# Minibinder variants against a PepSY domain-containing protein

The starting design is a helical minibinder of 94 residues that rests mainly through its fourth and fifth helices on a PepSY domain-containing protein from Alphaproteobacteria.

Target: MRFAPFLLAAVMATALPATSQAQQRPDEQNEARRDLRSGAVRPLRDIERRVLPTKQGMQYLGPEYDPAAMVYRLKFIRDGRVMFVDVDAKTGQILGESR

Starting design: MLREILEEIYGDEELVDIGLKLLEEHGDNEEFYDYVAGVLAEGEDSYEYQAAYVFYSARVLKKMLDAGMSPEEAKEEAKEQMSNIGVAAIVYEA

Modelled complex:
């Protein structure tokens, strides 16, 4: 066990079938890495630091990134409803919020 | 109800059990969350990846259910979010 900073690997002793739960998106993943490496997009953590405090009372579900549009989508939930804040990843400007 | 939905999605009781155990032990730990994001961003189809995937799915699904979303709606919304998790993990980790 060469690498085990957490006990995750030690808990998984059984062989598990490979599944397609995630649609692997290698082109989009590579594009996202390229956008980050080149500095074309603002760091997500800077965006979160600005947006999350404005959504008190909602639970944060996590980010999404669309490399084609270069948009971060921050997802929230309250009272059984999912809400979004779309942010221009290049500028950090809020583009809109869902209904 | 969380376990039942996860077993329906993944069809692997042992994987679901591991993901739920991880959620119980580490669900609010930011350091563990950063580790999980790194595993998901690498995207190597390993036992570690599969466990991280189910853990994150369970966490998202639990938040949706706790917030009052119906089980059927939460199942579909969680599946949609997880379909893009690799890209999300990459931008989160960076």
């Amino acid at each position: 066990m060469r690498f085990a900073p957490f006990l995750l690997a030690a808990v998984m002793a059984t062989a598990l079938p490979a599944t397609s739960q995630a649609q692997q998106r290698p082109d989009e993943q590579n594009e996202a890495r390229r956008d980050l490496r080149s500095g074309a997009v603002r760091p997500l953590r800077d965006i979160e630091r600005r947006v999350l405090p404005t959504k008190q009372g909602m639970q944060y579900l996590g980010p999404e990134y669309d490399p084609a549009a270069m948009v971060y989508r921050l997802k929230f939930i309250r009272d059984g409803r999912v809400m979004f804040v779309d942010v221009d990843a290049k500028t950090g400007q809020i583009l809109g919020e869902s209904r | 109800m969380l376990r039942e939905i996860l077993e329906e999605i993944y069809g692997d009781e042992e994987l679901v059990d591991i993901g739920l155990k991880l959620l119980e032990e580490h669900g609010d730990n930011e350091e563990f969350y950063d580790y999980v994001a790194g595993v998901l961003a690498e995207g190597e189809d390993s036992y570690e990846y599969q466990a991280a995937y189910v853990f994150y799915s369970a966490r998202v699904l639990k938040k949706m259910l706790d917030a009052g979303m119906s089980p059927e709606e939460a199942k579909e919304e969680a599946k949609e979010q997880m379909s893009n998790i690799g890209v999300a993990a990459i931008v989160y980790e960076a």

Binder K63, M64 and A67 cover the strand patch around target L61 and I77, while binder V87, I90 and V91 lie against target Q29, A32, Y65 and Y72. Salt bridges join binder D34 to target R45 and binder E77 to target K75.

All structures and binding outcomes here are computer predictions, not measurements. Each variant is compared with the template, the best design so far. Mutations are always in the binder.

## Y49→R and G86→N

Predicted affinity is about unchanged, so the template stays. N86 rests on target Q29, which glycine only grazed, while R49 gives up a marginal contact with target A22. The binder shifts without a net benefit.

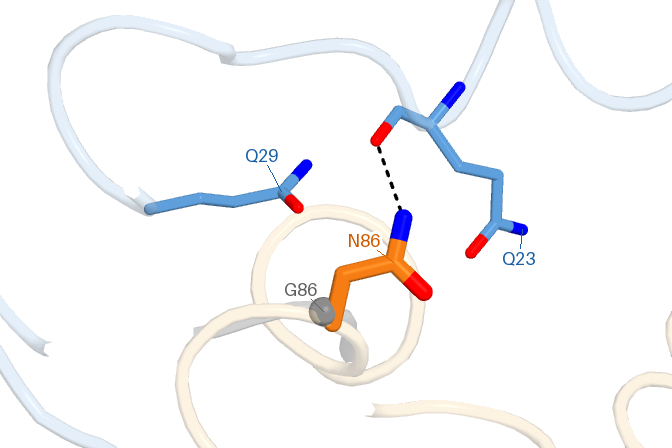
G86→N near target Q23 and Q29, with the old residue gray, the new one orange and the target's residues blue. Only one of the repeated predictions is pictured each time, with dashes for its possible hydrogen bonds; only those that persist from model to model count as bonds in the text.

## A51→W and N84→E

This variant comes out level in the prediction and is not kept. E84 loses asparagine's hydrogen bond to target R25 and sits near the like charge of target E64. W51 finds no lasting partner, and the binder moves. The contacts do not explain why this costs so little.

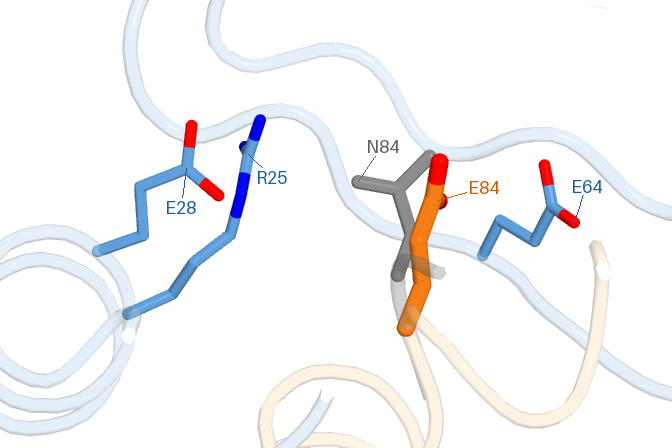
N84→E beside target R25, E28 and E64.

## G86→A and V91→L

The modelled interaction holds steady, and the template is unchanged. On helix 5, L91 keeps valine's contacts with target Y65 and Y72 and also reaches target A32 and L44. A86, like glycine, only skims target Q29. The extra packing appears tolerated but unrewarded.

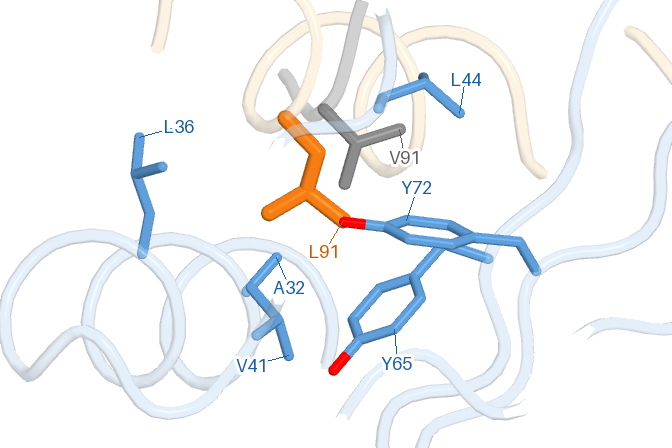
V91→L among target A32, L44, Y65 and Y72.

## E31→G and E93→N

Predicted affinity increases, and this variant becomes the template. Position 31 on helix 3 has no stable target contact before or after, and loop position 93 loses a faint one with target R45. Contacts do not explain the gain. Both mutations remove a negative charge, but neither is tested alone.

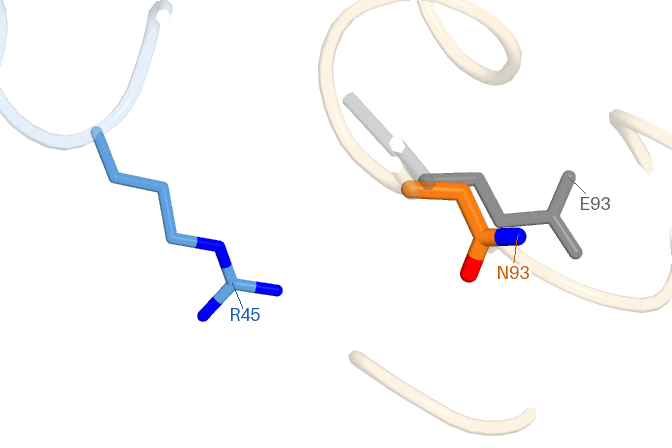
E93→N near target R45.

## G43→I and N84→R

The prediction hardly moves, so neither mutation is kept. Loop residue I43 packs against target Q29 and R33, whereas glycine brushed target A22 and Q23. R84 trades contacts with target E64 and Y65 for a salt bridge to target E28, but nearby target R25 may repel it and cancel the benefit.

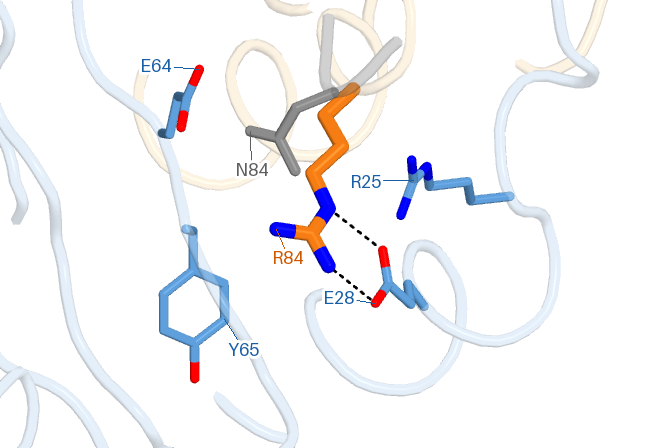
N84→R with target R25, E28, E64 and Y65.

## Q50→R and I90→A

This pair comes out ahead in the prediction and is carried forward. Both positions lose contact: R50 leaves target L16, and A90 only grazes target Q29, A32 and R33, where isoleucine packed. The binder resettles, with its G86 backbone bonding to target Q29, V87 reaching target P67 and V91 reaching target A32. A smaller residue at 90 may let helix 5 seat better, though R50 could also contribute.

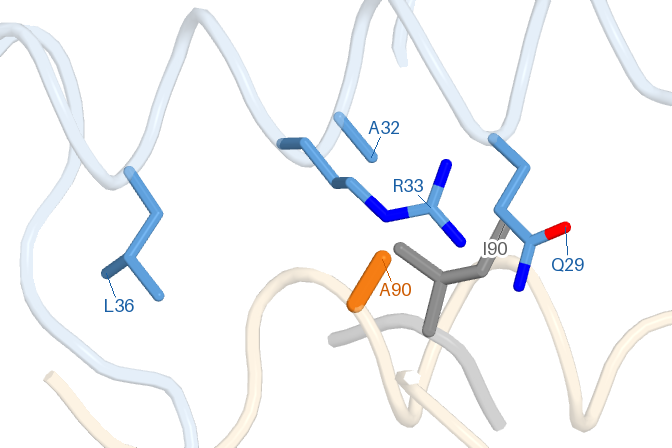
I90→A facing target Q29, A32, R33 and L36.

## E42→D and Q81→N

The modelled interaction gets weaker, and the template stands. Both side chains shorten by one carbon. D42 remains at the fringe of target R33, while N81 bonds to target K75, which glutamine merely skirted. These contacts offer no clear reason for the decline.

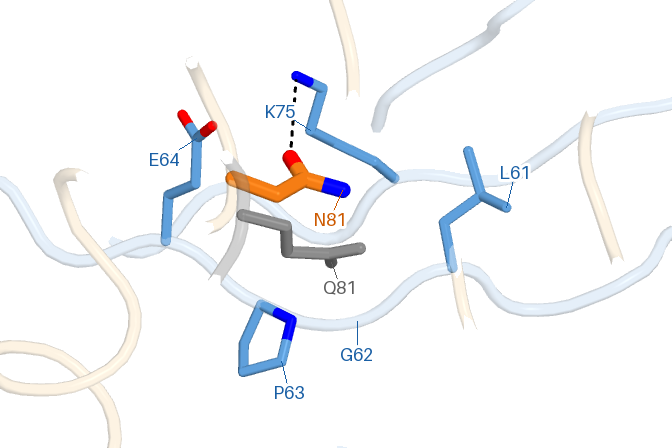
Q81→N near target L61, G62, E64 and K75.

## E30→W and V87→Y

Predicted affinity decreases, so both mutations are dropped. Y87 retains valine's packing against target E28, Y65 and P67 and adds a hydrogen bond to that glutamate. W30 newly reaches target R49 and L52. However, the binder shifts and its Y92 loses a bond to target E48, suggesting that the added bulk disturbs the fit.

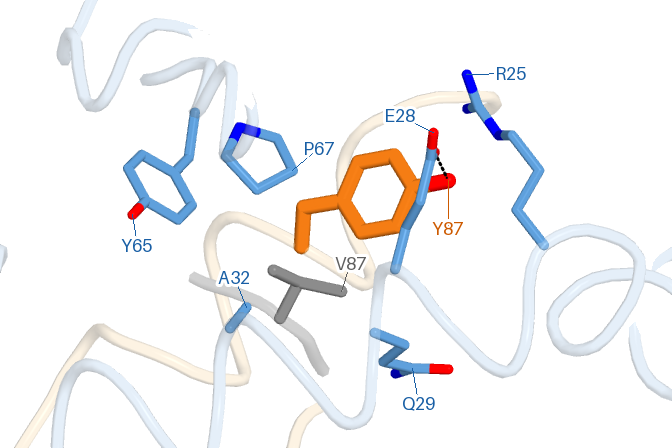
V87→Y against target E28, Y65 and P67.

## L40→Y and V87→Q

This variant falls far behind in the prediction and is set aside. Q87 bonds to target E28 but loses valine's contact with target Y65. Y40, like leucine, hardly meets target Q29. As the binder moves, its A41 and G86 lose backbone bonds to target R33 and Q29. A polar side chain may suit the aromatic surface poorly, though Y40 may share responsibility.

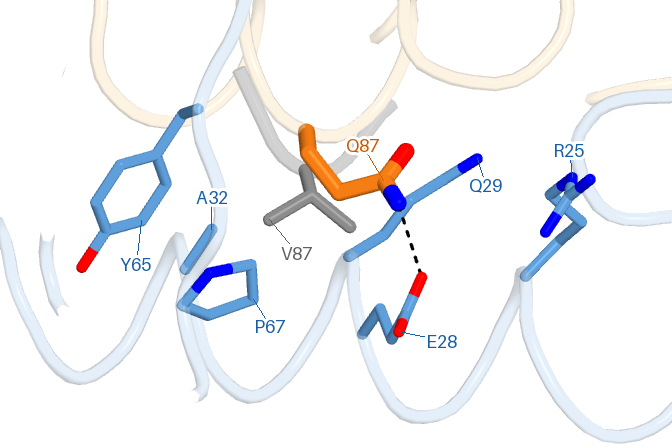
V87→Q beside target E28, Y65 and P67.

## D34→W and G86→S

The result is a weaker modelled interaction, leaving the template in place. W34 on helix 3 replaces the salt bridge to target R45 with packing alone. S86 preserves the backbone bond to target Q29 and adds contact there. Since other variants tolerate mutations at 86, the lost charge pair is the likelier cause.

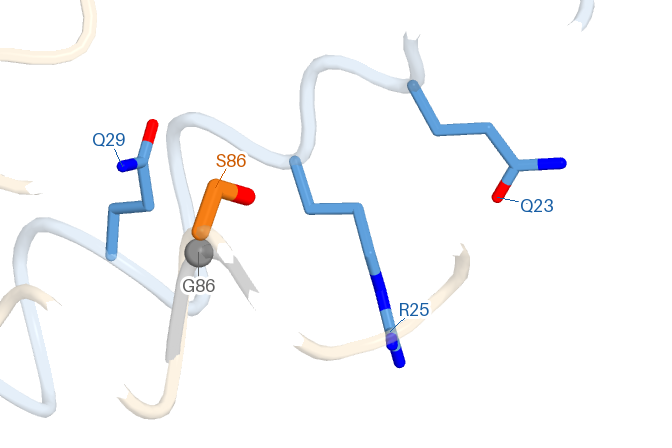
G86→S near target Q23, R25 and Q29, with the old binder laid onto the new pose.

## E30→K and V91→L

Predicted affinity decreases sharply, and the variant is discarded. Glutamate 30 had no regular partner, but lysine brings a positive charge close to target R45. L91 keeps valine's packing partners, although binder positions 91 and 92 lose backbone bonds to target L44. V91→L was tolerated in an earlier template and pairing, which points to repulsion from K30 without proving it.

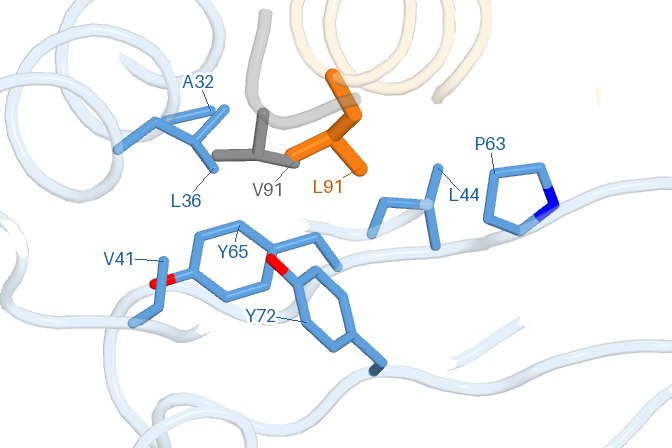
V91→L surrounded by target A32, L44, Y65 and Y72.

## A37→M and S70→P

The modelled interaction gets much stronger, making this the new template. M37 extends from helix 3 onto target P63, where alanine made no lasting contact. Binder Y33 gains a hydrogen bond to target E48 as binder Y92 loses one, and binder R59 bonds to the backbone of target Y60 and L61. Methionine may fill a hydrophobic gap. P70 stays off the target, as serine did, but could stiffen its loop, so the credit cannot be divided.

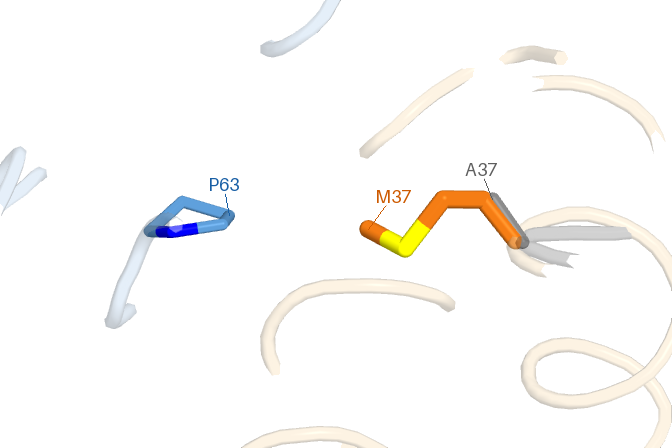
A37→M beside target P63, with the old binder laid onto the new pose.

## R50→Y and V87→L

The prediction is essentially a tie, and the template remains. L87 holds on to target E28, Y65 and P67, consistent with an aliphatic residue suiting this site. Position 50 moves from target L16 and Q21, which arginine touches in this template, to target A22. New contacts from binder Y53 may offset lost packing by binder M37.

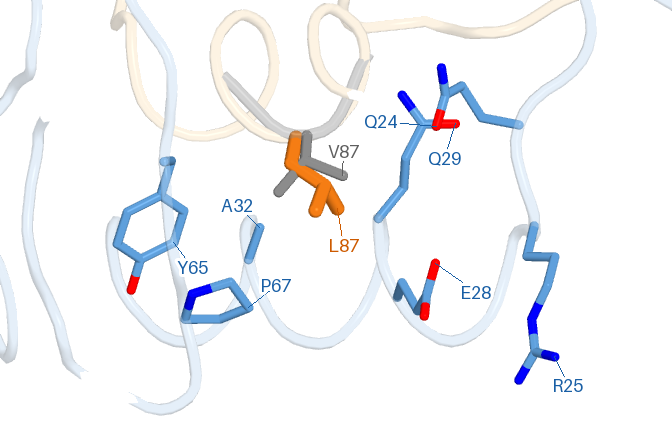
V87→L among target E28, Q29, Y65 and P67.

## L15→M and E80→N

Little changes in predicted affinity, and neither mutation is adopted. M15 on helix 2 loses leucine's contact with target L16, while position 80 stays peripheral to target E64. Binder M37 again leaves target P63, so that contact alone seems not to be decisive.

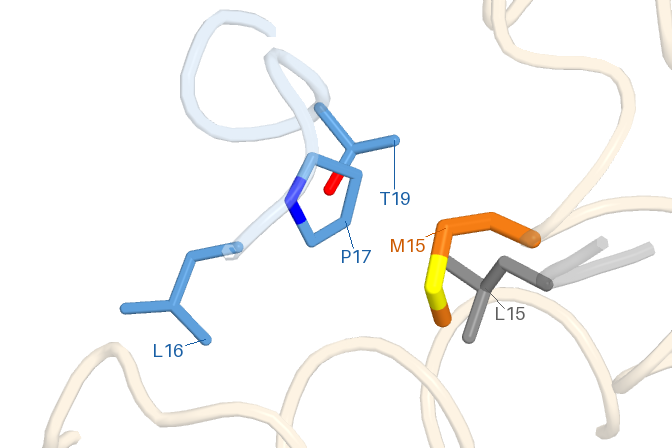
L15→M near target L16, P17 and T19.

## G43→L and E48→F

The variant draws level in the prediction and is not carried forward. L43 turns glycine's glancing approach to target Q29 and R33 into packing, but binder E42 loses its backbone bond to that arginine, perhaps an even exchange. Binder position 48 has no persistent target contact with either side chain.

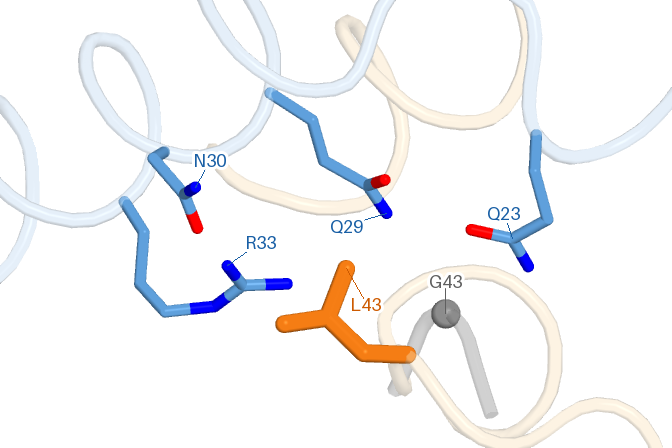
G43→L beside target Q29 and R33.

## Y47→R and A88→L

This pair comes out behind in the prediction, so the template is retained. Position 47 remains off the interface, and L88 meets target P63 and E64 just as alanine did. The binder shifts, losing contacts made by its Y33, M37 and E42. The larger leucine may push helix 3 away, though an effect of R47 is not excluded.

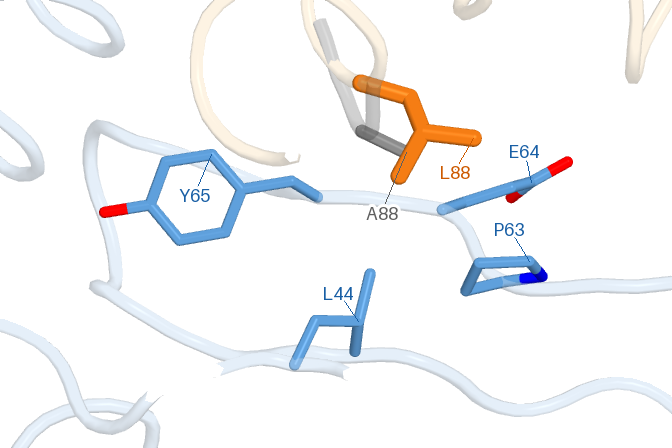
A88→L against target P63 and E64.

## The final design and what the target favors

The best design carries E31→G, A37→M, Q50→R, S70→P, I90→A and E93→N. It comes out far ahead of the start in the prediction, with a confidently modelled interface.

Final design: MLREILEEIYGDEELVDIGLKLLEEHGDNEGFYDYVMGVLAEGEDSYEYRAAYVFYSARVLKKMLDAGMPPEEAKEEAKEQMSNIGVAAAVYNA

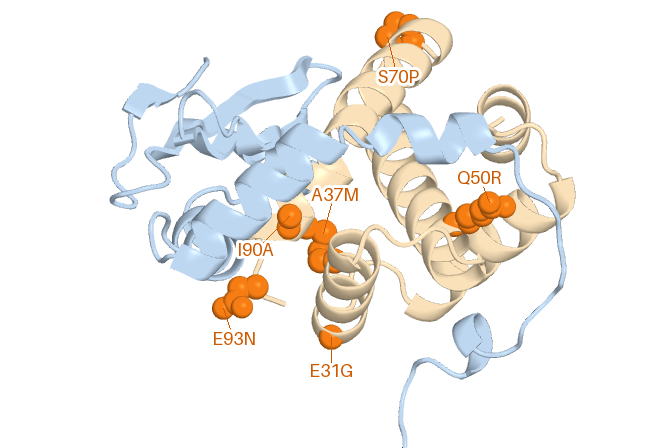
The final complex, with the target pale blue, the binder pale orange and side chains that differ from the start as orange spheres.

The modelled interface rests on two largely hydrophobic patches. Binder V60, M64, A67 and M69 cover target L61 and I77, although no variant tests these positions. Binder V87 and V91 cover target A32, L44, Y65, P67 and Y72. Around them, binder R59, K63 and Q81 bond to the target's strand backbone, and binder D34 and E77 form salt bridges.

Because every mutation comes paired, preferences at single positions are inferences. The predictions favor a binder with valine or leucine at 87, valine at 91, small residues at 88 and 90, methionine at 37 together with proline at 70, and acidic residues at 30 and 34 near target R45. They disfavor positive charge at 30, tyrosine or glutamine at 87, and added bulk that unseats existing contacts.